# A nanobody against a Fusobacterium dinitrogenase iron-molybdenum cofactor protein

A leucine on a strand of the target offers a binder both a backbone to pair with and a hydrophobic side chain to cover. Beside it lies a helical surface of mixed nonpolar and charged residues. The target is the dinitrogenase iron-molybdenum cofactor protein from Fusobacterium, possibly one domain of it, and the binder is a 121-residue nanobody. All structures and binding outcomes here come from computation, not from measurement.

Target sequence: MNNEILRVGFPTNDEVTVEEHFGHCEKFAVFSIKDGEIVNKEILVAPEHAPGVFPRFIADNNINVVITGGMGQRAIDLIKGNGGEVILGAQGNIEDILKIYLEGELYSKGSACAHHHHDHE

Starting nanobody: EVQLVESGGGLVQPGRSLTLSCAASGFTISDYIMTWYRQAPGKQRELVAFIKGGRIYYADSVKGRFTISRDNAKNSIYLQMNSLRPEDTALYYCAAFKFVPGPKIWIKAYWGQGTQVTVSS

Computed backbone of the complex, before any changes:
């Protein structure tokens, strides 16, 4: 059994579509995932648009994966440095992208790593 | 050159069936999440179904009526649409997605031009 919650965040202005520019959005849609299922959705108000602020916001809100159209390299480095992951090239409907991500190898591989640790008990 | 070419659309009466095809060239579909989307006039594009390996997803609006399938030898996917309704009227798109690993994880996407399905008395 896996008790870990994965939090996946999307920059957005309309709560429906993903924004291309990570640091220029008004909101974040954040989904909590347990055992491959969405167990919570929340909309967060984005912080001020200043250097380093958005990556800190991601860390402070325990967002494990950020999915966006694009992101500057400095922001990528800061997010990954805090243990987060960044996925680029997203466009369109947030929930459609999330469904594709949850069925993809990246999510499954992360879940498999969590289950691997149970072999030592 | 990469291409996704949809075919099989047309005008049909409610309750009838159609099979859509999507032929891919320039890449191998087994490495991608192969999808069907649709877009009705004035509406946002809607995810209909996808297939990757042994995993398949259907939108709630089409479950039990539509079947996605794959033929790796023909490098093609199909959408069997049964019990068609007027609300299924849309331009249907084939798309292929892959999460490309590396220092930056990118969503690579290819899109077809679409094939029109019109369900009308």
């Amino acid at each position: 059994m896996n008790n870990e919650i994965l939090r996946v965040g999307f920059p957005t202005n309309d709560e429906v579509t993903v924004e291309e520019h990570f640091g220029h959005c008004e909101k974040f849609a954040v989904f909590s995932i347990k055992d491959g299922e969405i167990v919570n959705k929340e909309i967060l108000v984005a912080p001020e648009h200043a250097p380093g602020v958005f990556p800190r916001f991601i860390a402070d809100n325990n967002i494990n994966v950020v999915i966006t159209g694009g992101m500057g390299q400095r922001a990528i480095d800061l997010i990954k440095g805090n243990g987060g992951e960044v996925i680029l090239g997203a466009q369109g409907n947030i929930e459609d992208i999330l469904k594709i991500y949850l069925e993809g190898e990246l999510y499954s591989k992360g879940s498999a790593c969590a289950h691997h640790h149970h072999d030592h008990e | 050159e990469v291409q996704l070419v949809e075919s099989g659309g047309g005008l049909v009466q409610p309750g009838r069936s159609l099979t859509l095809s999507c032929a891919a060239s320039g890449f191998t579909i087994s490495d991608y999440i192969m999808t069907w989307y649709r877009q009705a006039p004035g509406k946002q594009r809607e995810l209909v179904a996808f297939i990757k390996g042994g995993r398949i997803y259907y939108a709630d609006s089409v479950k039990g009526r539509f079947t996605i399938s794959r033929d790796n030898a023909k490098n093609s996917i199909y959408l069997q649409m049964n019990s068609l309704r007027p609300e299924d009227t849309a331009l249907y798109y084939c798309a292929a997605f892959k999460f490309v690993p590396g220092p930056k994880i990118w969503i690579k996407a290819y899109w077809g031009q679409g094939t029109q399905v019109t369900v009308s008395s």

Residues are numbered sequentially along each chain, not by an antibody scheme. At the start, the nanobody's CDR3 runs along target residues Glu85 to Ala90, while CDR1, CDR2, the framework and part of CDR3 meet the helical surface around target Ile100 and Glu103. Each variant is made from, and compared with, the current lead, meaning the best design so far.

## 1. Lys52His and Ile107Leu

What happens when Lys52His in CDR2 is paired with Ile107Leu in CDR3? The variant scores far above the start and becomes the current lead.

Binder Lys52 forms a salt bridge with target Glu105, whereas histidine hydrogen-bonds to target Glu103 and rests against target Tyr107. Binder Leu107 keeps the backbone hydrogen bond to target Leu88 and the contact with Ala90, but leaves Ile87 and Gly89. Nearby, binder Arg55 trades its bond to the backbone of target Glu103 for contact with target Leu106. This variant alone cannot divide the credit between its mutations.

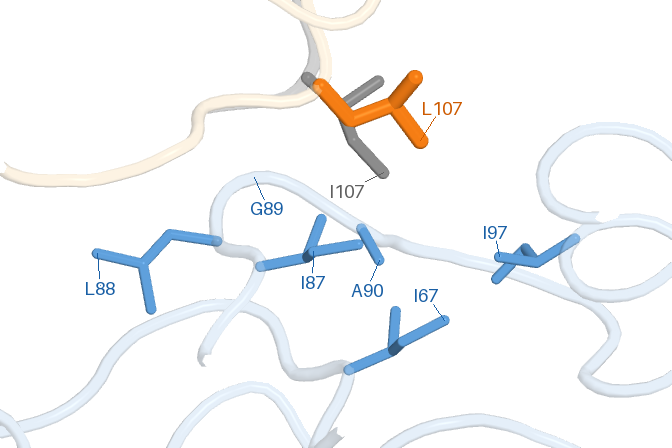
Ile107Leu beside target Ile87, Leu88, Gly89 and Ala90, with the old side chain gray, the new one orange and target residues blue. Here and below, any dashes link polar atoms that lie close in one sampled model; only those that persist from model to model count as bonds in the text.

## 2. Leu107Ile

What does Leu107Ile do while binder His52 stays in place? It is inferior by the score, so the lead keeps leucine.

Isoleucine regains target Ile87 and Gly89 and holds the same backbone bond, so the added contacts do not explain the result. One inference is that leucine, which branches farther from the backbone, fits this spot more comfortably.

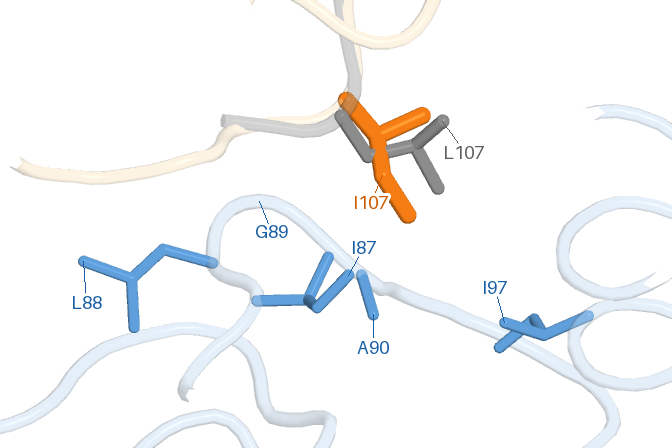
Leu107Ile with target Ile87, Leu88, Gly89 and Ala90.

## 3. Trp106Ile

How does Trp106Ile in CDR3 fare? It is predicted to boost binding and is carried forward.

Tryptophan lies against target Leu88 and Gly89, while isoleucine touches only Leu88. Binder Ile105 gains a backbone hydrogen bond with target Val86, and framework Tyr37 reaches target Ile100. A smaller, beta-branched residue suits an extended backbone and may help CDR3 pair with the target strand.

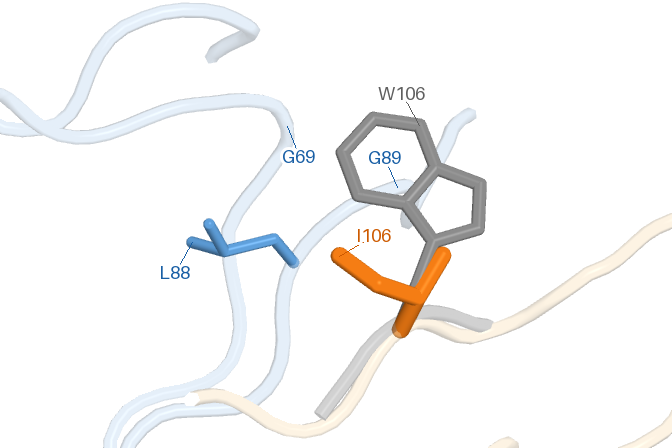
Trp106Ile next to target Gly69, Leu88 and Gly89.

## 4. Leu107Trp

What follows from Leu107Trp in CDR3? The variant scores far below the current lead and is set aside.

The backbone bond to target Leu88 survives, but the side chain leaves target Ala90 for Ile97, Ile100 and Tyr101 on the helix. Binder Phe99 meanwhile loses target Ile100. The large indole may be intruding on space that the rest of CDR3 needs.

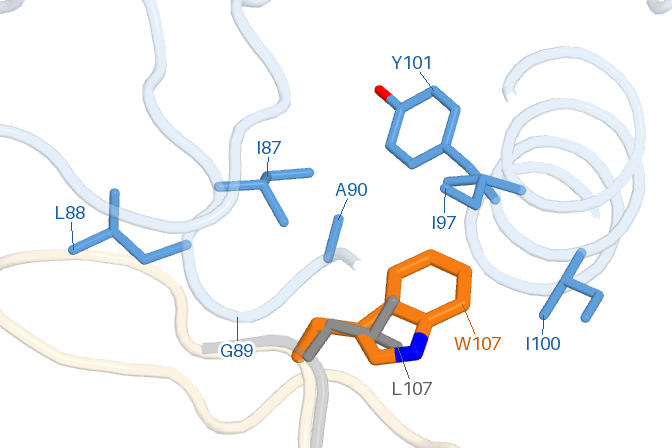
Leu107Trp among target Leu88, Ala90, Ile97, Ile100 and Tyr101.

## 5. His52Asp

How does the interface respond to His52Asp in CDR2? The mutation is predicted to diminish binding, and histidine stays.

Histidine hydrogen-bonds to target Glu103 and touches target Tyr107. Aspartate does neither, and it places a negative charge beside that glutamate. Binder Arg55 also loses target Leu106. Repulsion in place of a hydrogen bond is a likely cause.

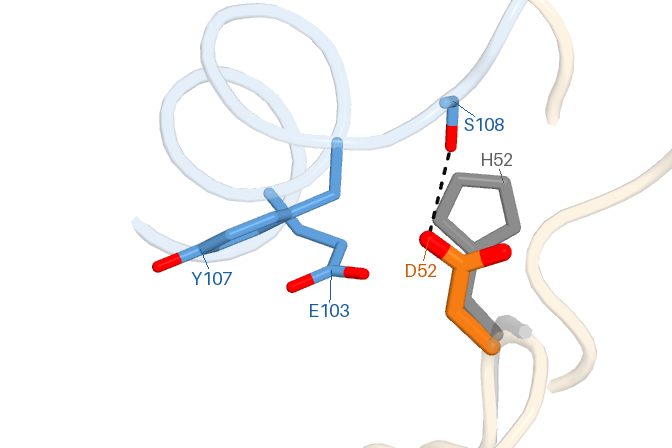
His52Asp near target Glu103, Tyr107 and Ser108.

## 6. His52Tyr and Phe99Tyr

Where do His52Tyr in CDR2 and Phe99Tyr in CDR3 leave the design? It is far inferior by the score, and neither mutation is kept.

Binder Tyr52 still touches target Glu103 and Tyr107, but lacks histidine's hydrogen bond. Binder Tyr99 gains a bond to the backbone of target Tyr101 while giving up phenylalanine's contacts with target Ile100 and Gly104. The backbone bond from binder Ile105 to target Val86 also disappears. Either mutation, or both, could be responsible.

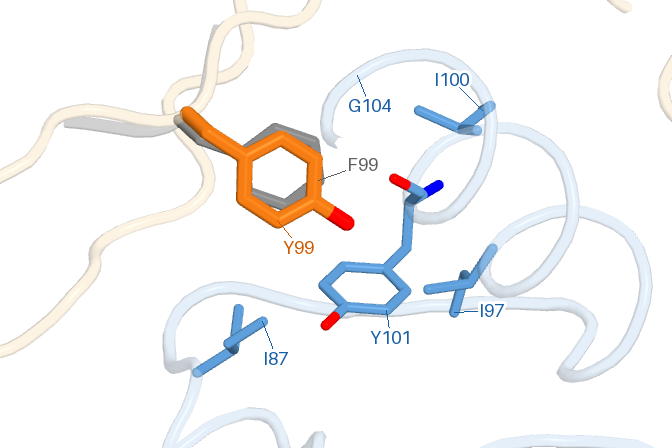
Phe99Tyr with target Ile87, Ile100, Tyr101 and Gly104.

## 7. Lys104Gly and Leu107Thr

What is the effect of Lys104Gly with Leu107Thr, both in CDR3? Together they are predicted to diminish binding sharply, so the lead is unchanged.

Binder Lys104 lies across target Ile76 and Leu88, whereas glycine only grazes target Lys80. Threonine keeps the backbone bond to target Leu88 but loses Ala90. Both mutations remove nonpolar surface, and glycine may also loosen the loop, but their effects cannot be separated.

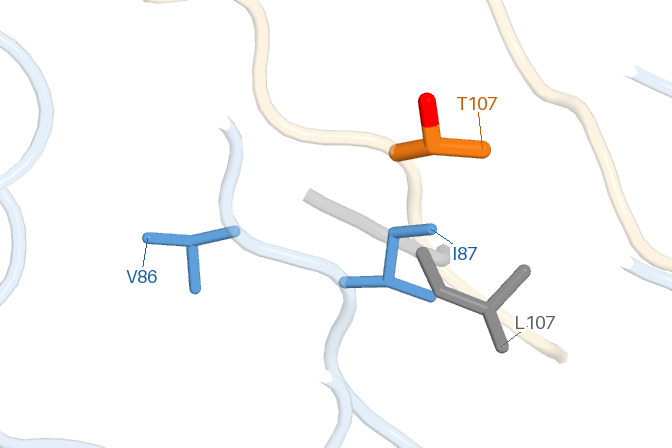
Leu107Thr near target Val86 and Ile87, with the old binder laid onto the new pose.

## 8. Ile105Leu

How does Ile105Leu in CDR3 compare? It scores far below the current lead, which retains isoleucine.

Isoleucine touches target Glu85 and Ile87 and pairs its backbone with Val86 and Leu88. Leucine keeps only the Ile87 contact and the Leu88 bond, and binder Lys104 and Leu107 lose packing too. Since the two side chains are isomers, shape is the likely issue: isoleucine's branching may hold this stretch aligned with the target strand.

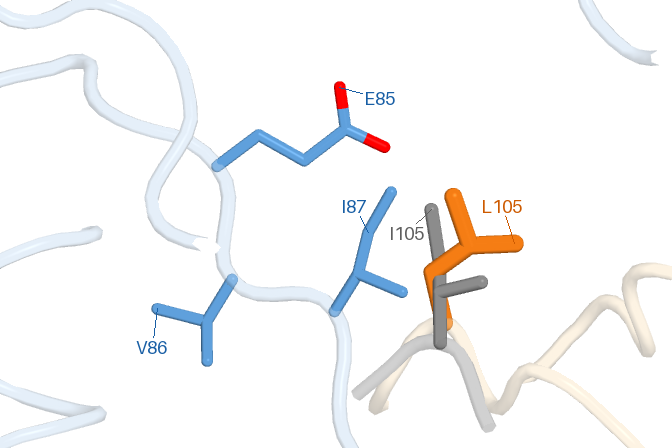
Ile105Leu against target Glu85, Val86 and Ile87.

## 9. Arg55Lys and Ile106Gly

What comes of combining Arg55Lys in CDR2 with Ile106Gly in CDR3? The pair is far inferior by the score and is dropped.

Lysine still touches target Glu103, but without arginine's salt bridge or its contact with target Leu106. Glycine hardly reaches target Leu88, and neighboring binder Ile105 loses its backbone bond to target Val86. Both halves of the interface are disturbed, so neither mutation can be singled out.

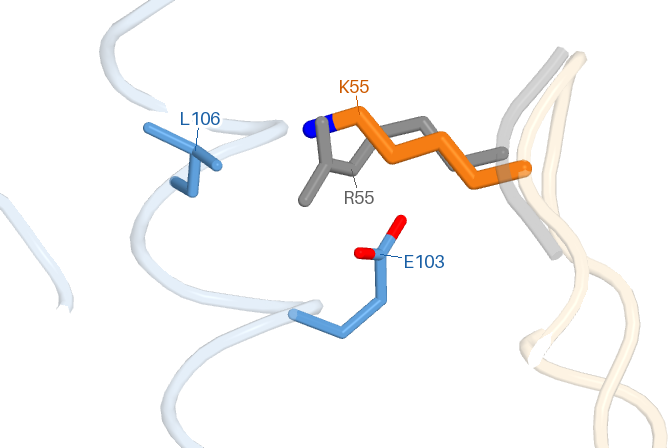
Arg55Lys beside target Glu103 and Leu106.

## 10. Ile33Val

What does Ile33Val in CDR1 do? It is predicted to diminish binding greatly, and isoleucine remains.

In the lead, binder Ile33 touches target Glu103, while the shorter valine touches target Ile100 instead. Elsewhere, binder Tyr37, Leu47 and Phe99 lose target Ile100, Lys99 and Gly104, respectively. These scattered losses suggest that this side chain helps set how the nanobody sits on the helix.

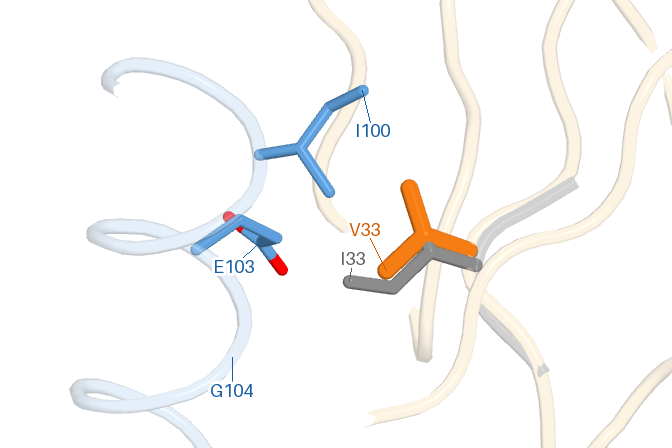
Ile33Val with target Ile100, Glu103 and Gly104.

## 11. Arg55Tyr

Where does Arg55Tyr in CDR2 rank? The variant scores far below the current lead and is not kept.

Tyrosine stays against target Glu103 but cannot form arginine's salt bridge, and it misses target Leu106. No other contacts change, which points to arginine's charge and reach as the useful features.

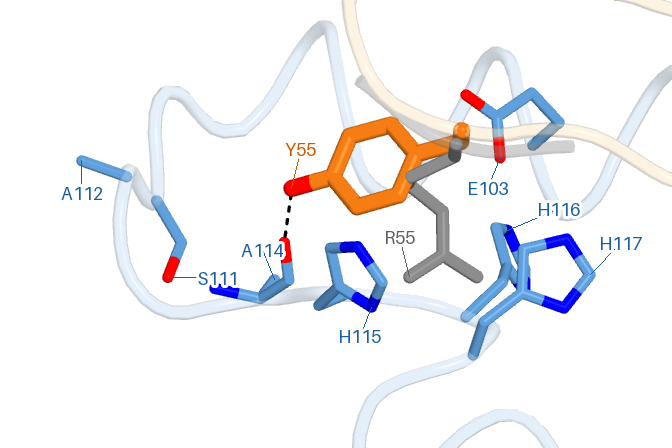
Arg55Tyr with target Glu103 and residues near the target's C-terminus, including Ser111, Ala114 and His115.

## 12. Ile33Asn and Phe97Gly

What happens with Ile33Asn in CDR1 and Phe97Gly in CDR3? The variant is far inferior by the score, and the lead stands.

In the lead, binder Ile33 meets target Glu103 and binder Phe97 meets target Ile100. The variant cannot be placed reliably on the target, so its contacts are unknown. Losing hydrophobic side chains over the helix is a plausible explanation, though only an inference.

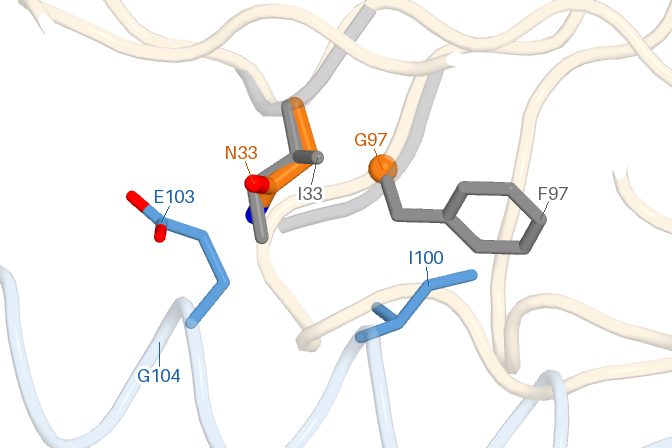
Ile33Asn and Phe97Gly near target Ile100, Glu103 and Gly104, with the variant laid onto the earlier design's pose.

## 13. His52Lys and Ile105Arg

How do His52Lys in CDR2 and Ile105Arg in CDR3 fare together? They are predicted to diminish binding steeply, and both are discarded.

Lysine finds no stable partner in place of histidine's contacts with target Glu103 and Tyr107. Arginine forms salt bridges with target Glu85 and Glu105, but sits near the like charge of target Lys109 and loses the backbone bond to target Val86. The new salt bridges apparently fail to offset the combined losses.

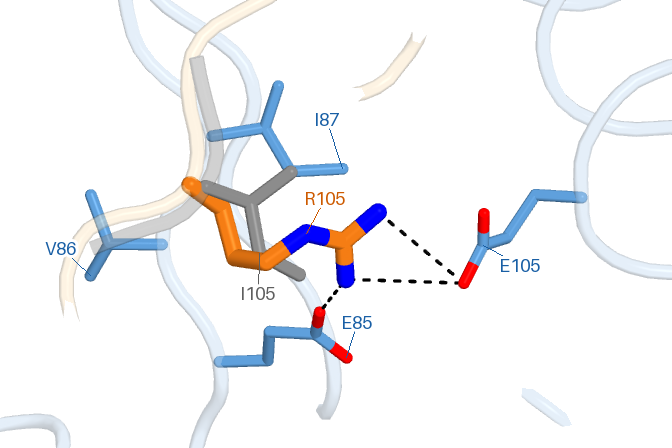
Ile105Arg among target Glu85, Val86, Ile87 and Glu105.

## 14. Leu107Phe

What is the result of Leu107Phe in CDR3? It scores far below the current lead, so leucine stays.

Phenylalanine preserves the backbone bond to target Leu88 and the contact with Ala90, and adds target Gly89 and Ile100. The contacts alone do not explain the drop. As with tryptophan, the ring may be too bulky for the space between strand and helix.

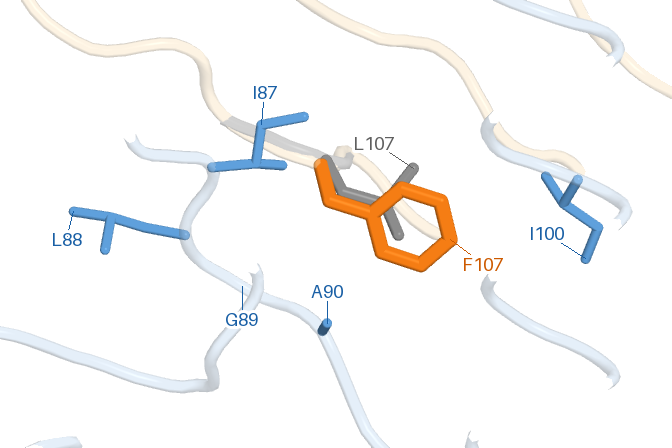
Leu107Phe beside target Leu88, Gly89, Ala90 and Ile100.

## 15. Ile33His

How does the design respond to Ile33His in CDR1? The variant is far inferior by the score and is not carried forward.

Histidine hydrogen-bonds to target Glu103 and the backbone of target Ile100, where isoleucine offers only packing against Glu103. Yet binder Tyr37, Leu47 and Phe99 lose the same contacts as with valine. This again suggests that isoleucine's shape helps seat its neighbors.

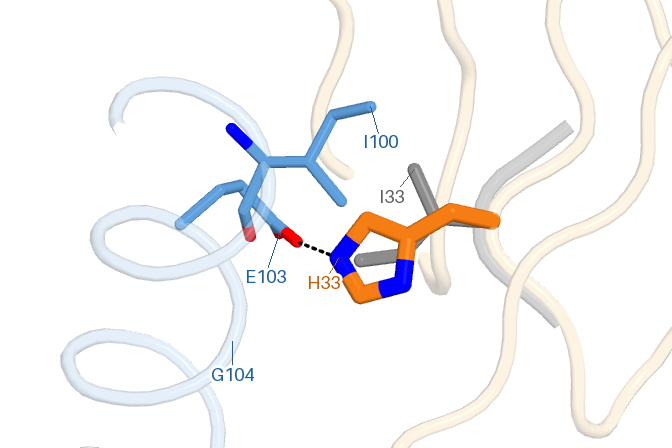
Ile33His near target Ile100, Glu103 and Gly104.

## 16. Lys104Ala

What follows from Lys104Ala in CDR3? The variant is superior by the score and becomes the current lead.

Alanine keeps lysine's contacts with target Ile76 and Leu88 and adds Val86, although binder Tyr37 loses target Ile100. A methyl group probably suits this nonpolar patch better than a long, charged chain. The drop in variant 7 therefore more likely reflects glycine, threonine or both than the absence of lysine.

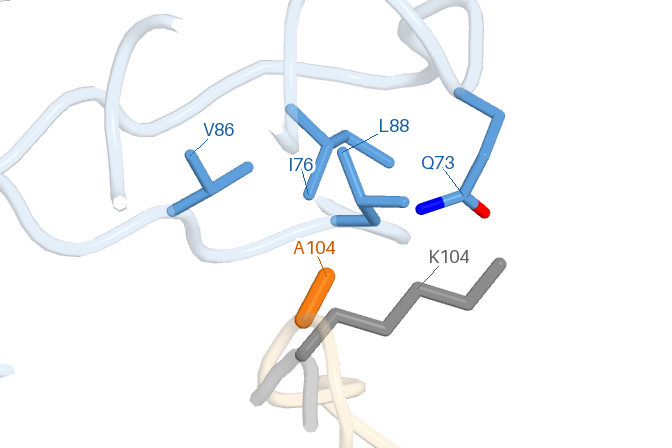
Lys104Ala with target Gln73, Ile76, Val86 and Leu88.

## The best design and what the target favors

The best design overall is variant 16, which carries Lys52His, Lys104Ala, Trp106Ile and Ile107Leu. It scores far above the start, and its interface is predicted with confidence.

Final nanobody: EVQLVESGGGLVQPGRSLTLSCAASGFTISDYIMTWYRQAPGKQRELVAFIHGGRIYYADSVKGRFTISRDNAKNSIYLQMNSLRPEDTALYYCAAFKFVPGPAIILKAYWGQGTQVTVSS

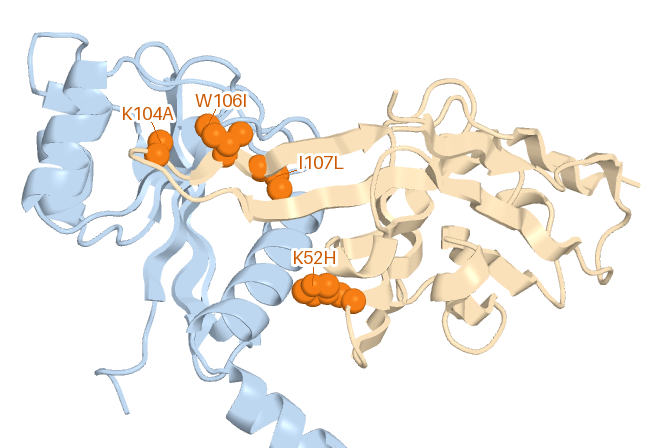
The whole final complex, with the target pale blue, the binder pale orange and the side chains that differ from the start as orange spheres.

Along the strand, the predictions favor a CDR3 that pairs its backbone with target Val86 and Leu88 and carries aliphatic side chains of particular shapes. In the binder, that means small Ala104, beta-branched Ile105 and Ile106, and leucine at position 107.

On the helical surface, they favor binder His52 as a hydrogen-bond partner and Arg55 as a salt-bridge partner for target Glu103. Binder Ile33, Phe97 and Phe99 supply hydrophobic cover around target Ile100, though neither phenylalanine is tested alone.

The predictions argue against aromatic bulk at binder positions 106 and 107, a negative charge at 52, losing the salt bridge at 55, and even conservative swaps at 33 and 105. They favor preserving strand pairing and a close fit over adding contacts that disturb either.